# Fitting a nanobody to the helical face of TnpV

The nanobody studied here covers a largely helical surface of the bacterial protein TnpV, where acidic side chains lie among aromatic and aliphatic ones. Every structure and outcome below comes from a structural model, so each is plausible but untested by experiment.

Target sequence: MAEQIYLTQYGLMAERHWREFLPAMVREMEANGTLMEALFEAQEITLDEMEALTRQLETEQKMTPQQAHDTAWEMIRERYILLPPEES

Starting nanobody: AVQLQASGGGFVQPGGSLRLSCAASGFTIDIYGMGWFRQAPGKEREFVSAIFSRTGRAYYADSVKGRFTISRDNSKNTVYLQMNSLRAEDTATYYCAATTSFDVLRLENYEYWGQGTQVTVSS

A model of the two together, with the target as the first chain:
């Protein structure tokens, strides 16, 4: 199968956030040519975890689909996409 | 805690092949990359190869491109380094490592390290 790397909602959100709040990491990744793949990795992990957690919240906590999605996003958003800002 | 066990080293003639294995144990949901590094006596530890945990995208040091292939087992938490066309310069202790950073090529980002396995390429 052909591998395609393109960014959707989470990957674009990560790119914006990383460029603003983690600029040293972004410069390193641009210098070594890994930025797009790192953003894609973060996007794909987030999609998988959002799907799994949303389904769990719907079934175990009896949330509506929208409640489950919003709750899952609050739990996941800082893991991969909205990373803590760099300190210096 | 993540534990890494590297194996598969040994003696091999120039031009030969070896396959290194790195088994990870522990809960590794926040490990975003795994890599191989090597250290020859009297030299700094250097990057050899890395692979993203989810997508499987692989990277190689220029000195090993075309000769080494990193891969991971679909049953998870094991990475391999297939080393072909080995040269004397490849002689080193090889270490596997894991990172919680998406910047997988940077040695300083690797927090978890295995015990090394010796690779000796002798004429």
């Amino acid at each position: 199968m052909a591998e395609q790397i393109y960014l959707t909602q989470y990957g674009l959100m990560a790119e914006r956030h990383w460029r603003e709040f983690l600029p040293a990491m972004v410069r390193e990744m641009e210098a070594n040519g890994t930025l797009m793949e790192a953003l894609f990795e973060a996007q794909e992990i987030t999609l998988d975890e959002m799907e799994a957690l949303t389904r769990q919240l719907e079934t175990e906590q009896k949330m509506t689909p929208q409640q489950a999605h919003d709750t899952a996003w609050e739990m996941i958003r800082e893991r991969y996409i909205l990373l803590p800002p760099e300190e210096s | 805690a993540v534990q890494l066990q590297a194996s598969g080293g040994g003696f091999v003639q120039p031009g030969g092949s070896l396959r290194l294995s790195c088994a990870a144990s522990g809960f590794t949901i926040d490990i975003y990359g795994m890599g191989w590094f090597r250290q020859a006596p009297g030299k700094e530890r250097e990057f050899v190869s890395a692979i993203f945990s989810r997508t499987g995208r692989a990277y190689y040091a220029d000195s090993v491109k075309g000769r080494f292939t990193i891969s991971r087992d679909n049953s998870k938490n094991t990475v391999y380094l297939q080393m072909n066309s080995l040269r004397a310069e490849d002689t080193a202790t090889y270490y596997c490592a894991a990172t919680t950073s998406f910047d997988v090529l940077r040695l300083e980002n690797y927090e978890y390290w295995g015990q090394g396995t010796q690779v000796t390429v002798s004429s």

Numbering runs sequentially along each chain and follows no antibody scheme. CDR1, CDR2 and CDR3 are the nanobody's binding loops, and every replacement is in the nanobody. Each mutant is made from and compared with the current lead, the best design up to that point.

## CDR3 and the surface beneath it

Problem. Binder R106 rests against target E28. What does the charge reversal R106E do?

Solution. The mutant underperforms in silico and cannot be placed reliably on the target. Repulsion between the new glutamate and E28 is a likely cause.

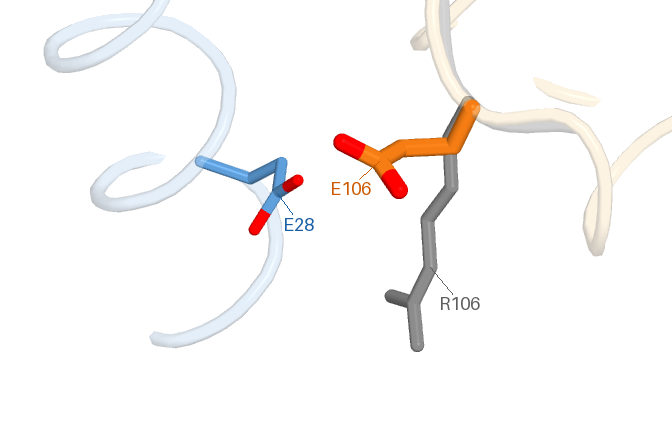
R106E near target E28, overlaid on the lead's pose, with the old side chain gray, the new one orange and target residues blue. Throughout, dashed lines are the polar contacts of just the one model drawn; only those that persist from model to model count as bonds in the text.

Problem. Binder F102 lies against target W18, E41, A42, I45 and Y80. How does F102R fare?

Solution. Predicted affinity falls, and no dependable binding geometry emerges. Although the target is acidic, this patch is largely nonpolar, and burying a charge there is probably costly.

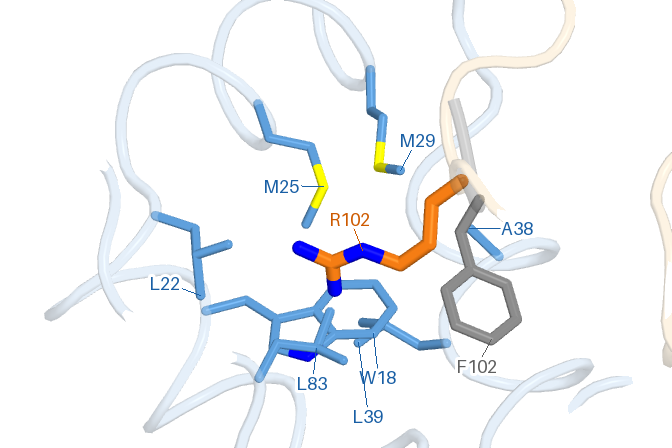
F102R overlaid on the lead's pose, among target residues including W18, M25, M29 and L83.

## CDR2 and neighbouring CDR1

Problem. The backbone of binder S53 hydrogen-bonds to target E41, while binder R57 forms a salt bridge with target E37. What follows from S53N with R57H?

Solution. The pair is predicted to be deleterious, leaving the binder's placement uncertain. Histidine, shorter and mostly uncharged, would probably lose the salt bridge, but neither replacement can be blamed individually.

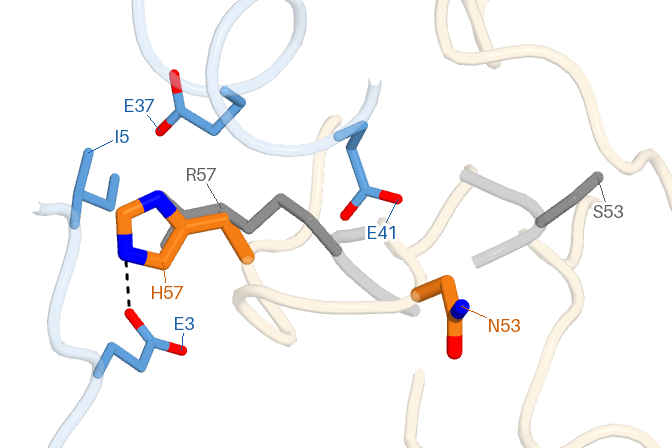
S53N and R57H with target E3, I5, E37 and E41.

Problem. Binder I29, in CDR1, makes no consistent contact with the target. What is the effect of I29F?

Solution. This mutant outperforms the starting design in silico and becomes the current lead. F29 has no consistent target partner either, so the contacts do not explain the gain.

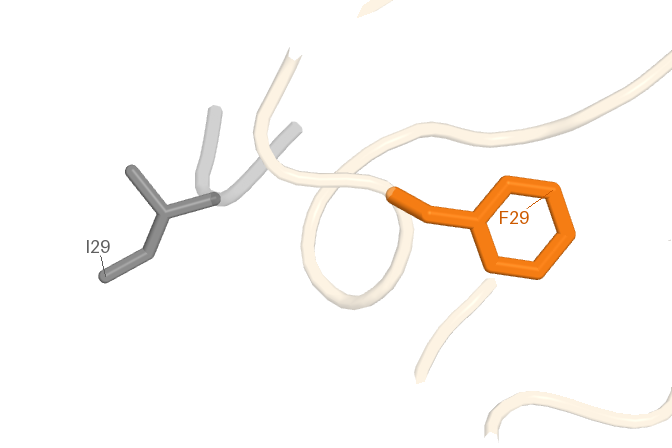
I29F, with the earlier binder overlaid on the new pose and no target residue near enough to draw.

Problem. Binder S53 hydrogen-bonds to target E41, and binder Y59 touches target T34 and hydrogen-bonds to E37. How do S53R and Y59W perform together?

Solution. The modelled interface improves, and both are carried forward. R53 keeps the backbone bond to E41, touches target I45, forms a salt bridge with E49 and hydrogen-bonds to Y80. W59 covers target G33, T34 and E37, while binder R54 picks up a salt bridge to target E44. Added positive charge plausibly suits this acidic stretch, though neither replacement is tested alone.

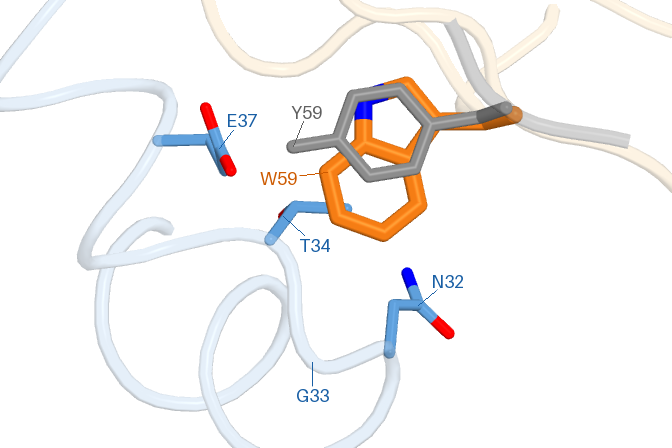
Y59W beside target N32, G33, T34 and E37.

Problem. Binder R57 leans on target E37 and pairs with its charge. What happens with R57I?

Solution. Predicted affinity rises, and I57 joins the current lead. It still touches E37, without the salt bridge. An exposed ion pair often contributes little because water competes for both partners, and a shorter, less flexible side chain may cost less to hold in place.

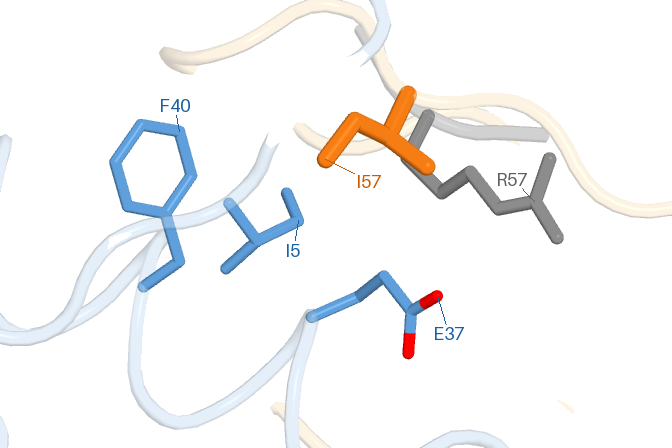
R57I with target I5, E37 and F40.

Problem. Binder T55 nestles against target F40, E41 and E44, hydrogen-bonding to E41 through both backbone and side chain. What does T55A do?

Solution. It is predicted to be strongly deleterious, and the complex has no trustworthy arrangement. Alanine lacks the hydroxyl, suggesting that the side-chain bond to E41 helps anchor the loop.

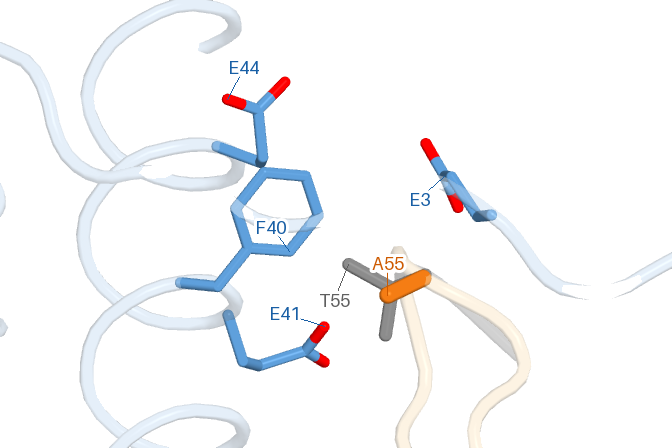
T55A with target E3, F40, E41 and E44.

Problem. Binder R54 lies along target I45, forms salt bridges with E44 and D48, and bonds to E41 through its backbone. How does R54N compare?

Solution. It underperforms the current lead in silico. N54 keeps the backbone bond, touches E44 and I45, and hydrogen-bonds to D48, while binder R53 gains a salt bridge with target E49. These apparently do not make up for losing a charge that reaches both acids.

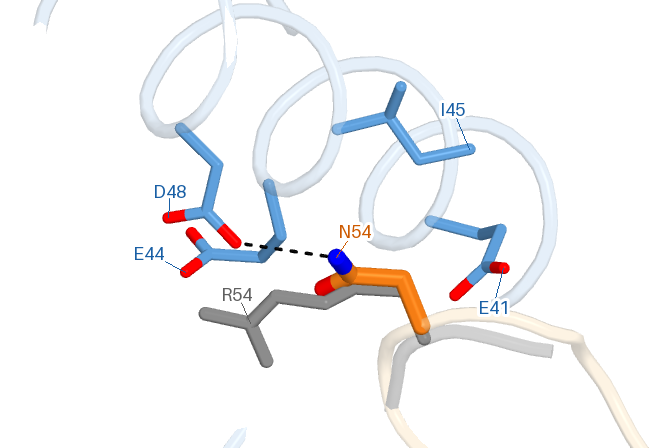
R54N facing target E41, E44, I45 and D48.

Problem. Binder F52 sits on target E37, A38 and E41, and binder R54 pairs with target E44 and D48. What comes of F52R with R54Y?

Solution. The modelled interface deteriorates sharply, and the binder finds no reliable position. Losing the ring over A38 and losing the salt bridges could both contribute.

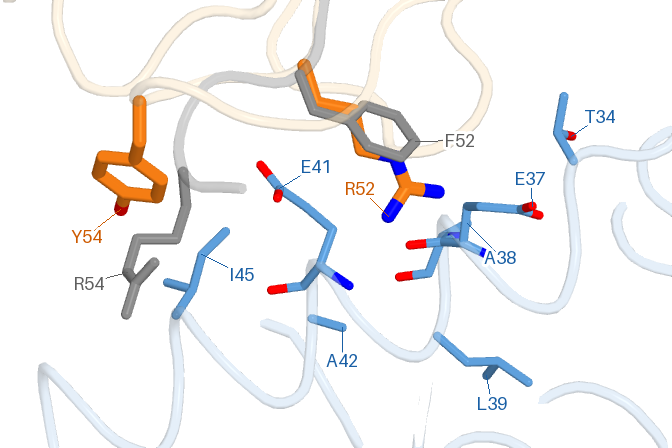
F52R and R54Y overlaid on the lead's pose, near target E37, A38, E41 and I45.

## Around target Y80 and E37

Problem. In the current lead, binder Y32 has no lasting target contact, and binder W59 covers target G33, T34 and E37. What do Y32I and W59Y do together?

Solution. They are predicted to stabilize the complex, and both are kept. I32 meets target Y80, while Y59 touches only T34. The backbone of binder F29 now bonds to Y80, and binder F102 trades target I45 for A38 and L83. A closer fit around Y80 may explain the gain, but the share of each replacement is unknown.

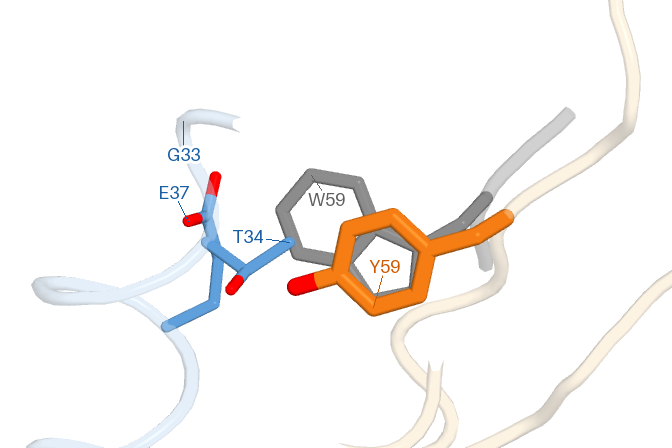
W59Y beside target G33, T34 and E37.

Problem. Binder I57 now touches target E3 and E37. How does the more polar I57T fare?

Solution. It is predicted to be neutral, so I57 stays. Threonine retains the contact with E37 and loses the one with E3, which seems to matter little.

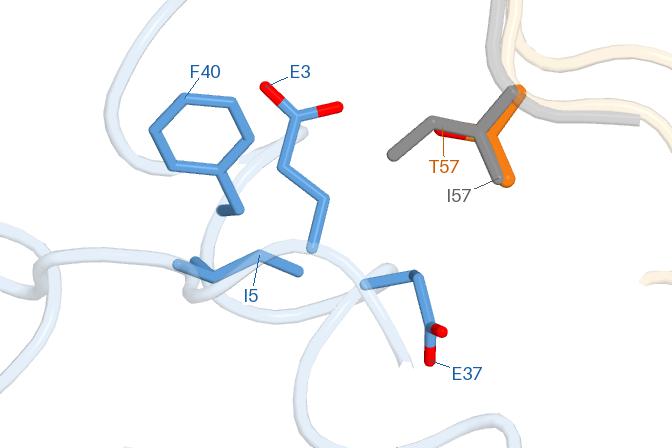
I57T with target E3, I5, E37 and F40.

Problem. Binder I32 touches target Y80, and binder F102 fits among target W18, A38, E41, A42, Y80 and L83. What results from I32R with F102D?

Solution. Predicted affinity falls steeply, with no credible placement of the binder. Both replacements put charges where nonpolar groups sit, and aspartate may also be repelled by E41. Their effects cannot be separated.

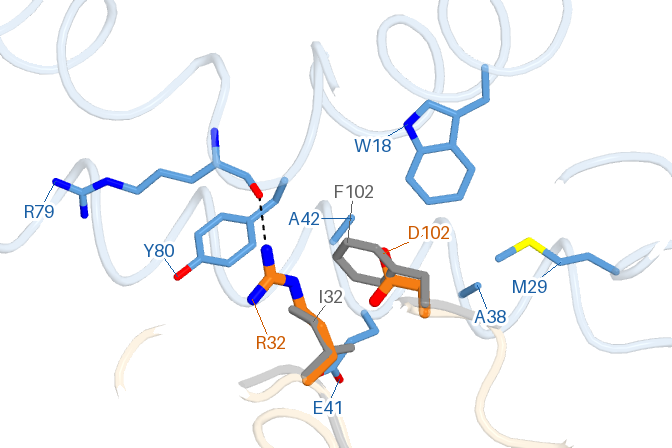
I32R and F102D near target W18, E41, R79 and Y80.

Problem. With binder F102 in that same pocket, what does the uncharged replacement F102N do?

Solution. It is predicted to destabilize the complex. N102 reaches only target W18. Taken with the arginine result, this suggests that the pocket needs nonpolar bulk, and that avoiding charge is not enough.

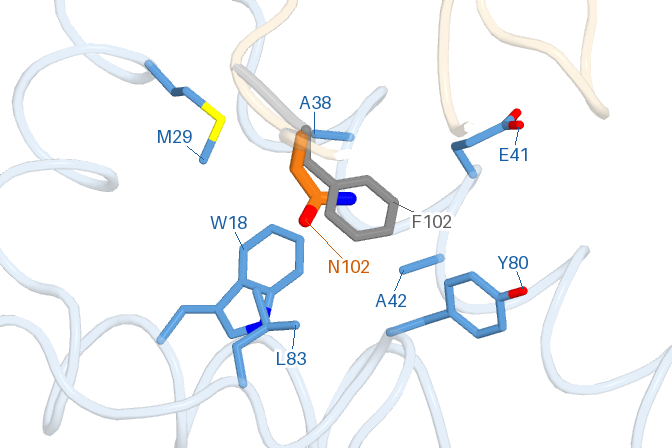
F102N among target W18, A38, A42, Y80 and L83.

Problem. Binder F29 hydrogen-bonds to target Y80 through its backbone. What happens when F29I restores the starting residue?

Solution. Predicted affinity holds about level, and F29 is retained. I29 makes no persistent target contact. Phenylalanine's earlier advantage may depend on the surrounding sequence, though the contacts do not show why.

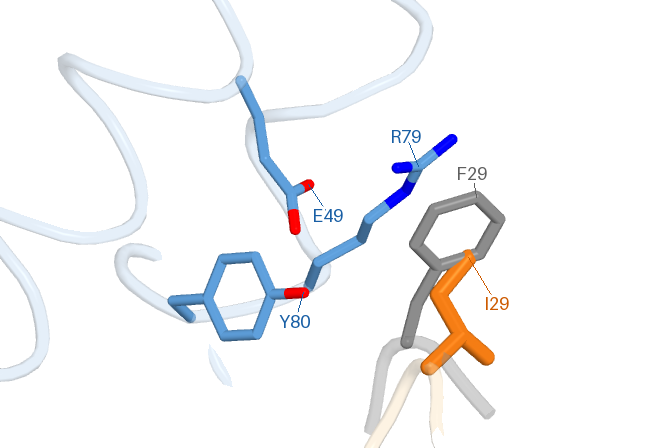
F29I near target E49, R79 and Y80.

## CDR2 along the acidic helix

Problem. Binder R54 bridges to target E44 and D48, while binder Y59 rests on target T34. How does R54I with Y59F perform?

Solution. The mutant underperforms in silico. I54 keeps the backbone bond to target E41 and touches E44 and I45, but the salt bridges disappear, as does the bond from binder F29 to target Y80. Binder F59, I57 and F102 add contacts with target E37, F40 and I45, respectively. The missing charge is a likely cause, given R54N, although Y59F may contribute.

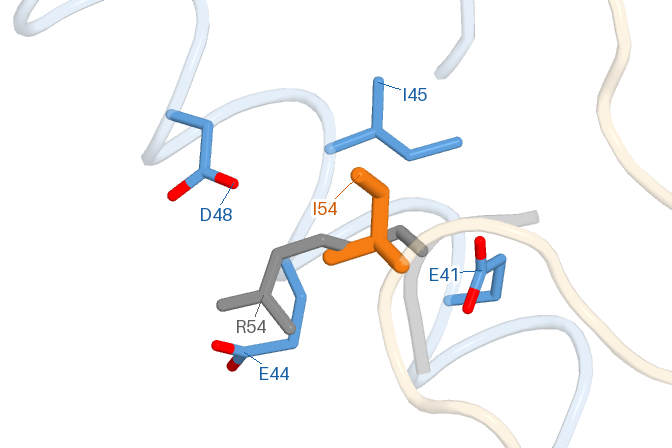
R54I facing target E41, E44, I45 and D48.

Problem. Binder R53 now holds target E41 only through its backbone, while binder T55 bonds to E41 and touches F40 and E44. What follows from R53S with T55L?

Solution. The modelled interface deteriorates severely, and the binder shifts. S53 loses regular contact, and L55 touches E41 without hydrogen-bonding. Binder R54 loses its salt bridge to E44, and binder F29 its bond to target Y80. T55A points to the missing hydroxyl as a probable cause, without clearing R53S.

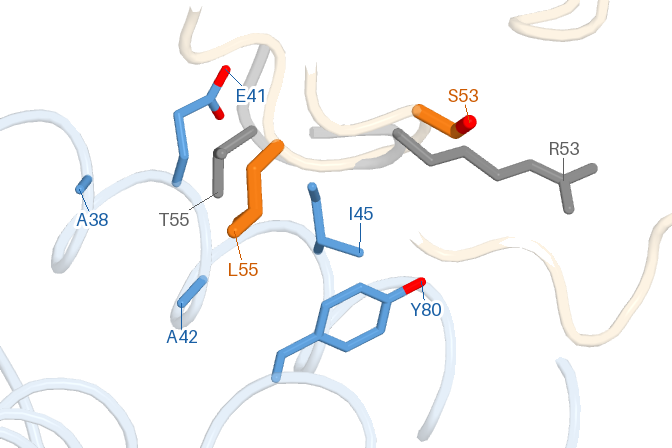
R53S and T55L near target E41, I45 and Y80, with the earlier binder overlaid on the new pose.

Problem. Binder I57 contacts target E3 and E37. What does I57L, which moves the side chain's branch point, do?

Solution. The mutant performs about as well in silico, and the current lead stands. Leucine touches only E37, as threonine does, suggesting that exact shape is unimportant here.

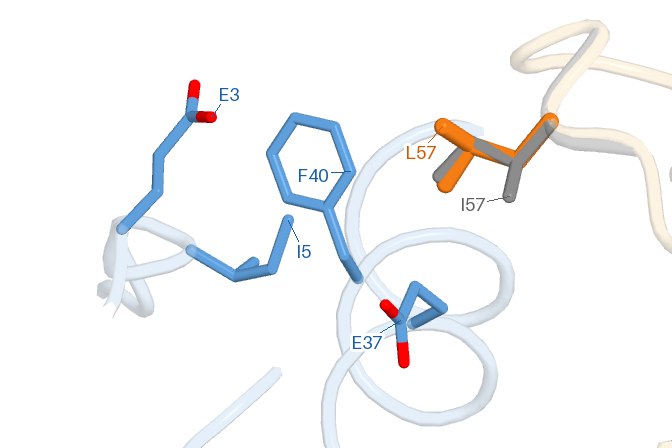
I57L with target E3, I5, E37 and F40.

Problem. Binder R54 pairs with target E44 and D48, and binder I57 lies against target E3 and E37. What is the effect of R54F with I57G?

Solution. The combination is predicted to be deleterious. F54 preserves the backbone bond to target E41 and covers E44, I45 and D48, but cannot form salt bridges. G57 only grazes E37, which binder Y59 now touches. Packing seems a poor substitute for charge at position 54, though removing the side chain at 57 may also cost something.

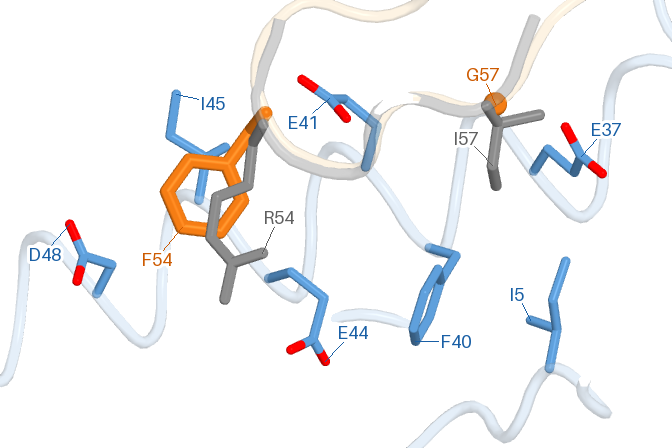
R54F and I57G along target E37, F40, E44, I45 and D48.

Problem. Binder T55 touches target F40, E41 and E44 and hydrogen-bonds to E41. How does T55S compare?

Solution. It is predicted to be neutral, and T55 remains. Serine packs against F40 alone but keeps both the backbone and side-chain bonds to E41. Set beside alanine, this suggests that the hydroxyl matters much more than threonine's methyl group.

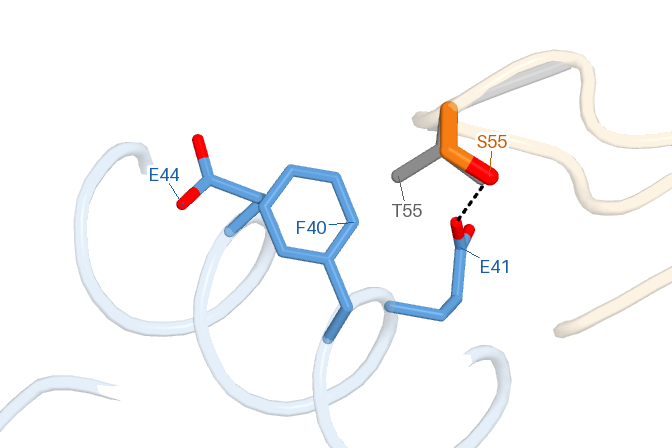
T55S with target F40, E41 and E44.

## The whole interface

The best design overall carries I29F, Y32I, S53R and R57I, with position 59 back at tyrosine. It far outperforms the starting nanobody in silico, and its interface is modelled with confidence.

Final nanobody: AVQLQASGGGFVQPGGSLRLSCAASGFTFDIIGMGWFRQAPGKEREFVSAIFRRTGIAYYADSVKGRFTISRDNSKNTVYLQMNSLRAEDTATYYCAATTSFDVLRLENYEYWGQGTQVTVSS

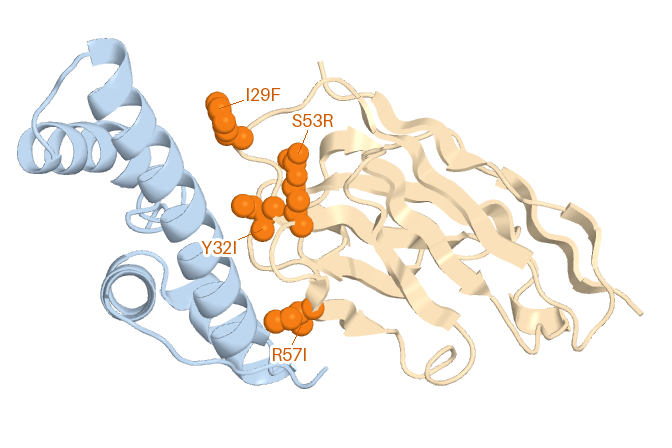
The final complex, with the target pale blue, the binder pale orange and side chains that differ from the start as orange spheres.

The predictions favor an interface carried by binder positions 54, 55 and 102. Position 54 does best with arginine, reaching target E44 and D48. Position 55 calls for threonine or serine, offering a hydroxyl to target E41. Position 102 suits a large nonpolar ring in the pocket lined by target W18, A38, A42, Y80 and L83.

Around this core, binder position 57 accepts isoleucine, leucine or threonine, and isoleucine is preferred to arginine despite the nearby target E37. Binder I32 against target Y80, F52 over target A38 and R53 beside target E41 belong to the favored design, but are tested only in paired replacements. The predictions argue against polar or charged residues at 102, losing the hydroxyl at 55 or the charge at 54, and placing an acid at 106 opposite target E28.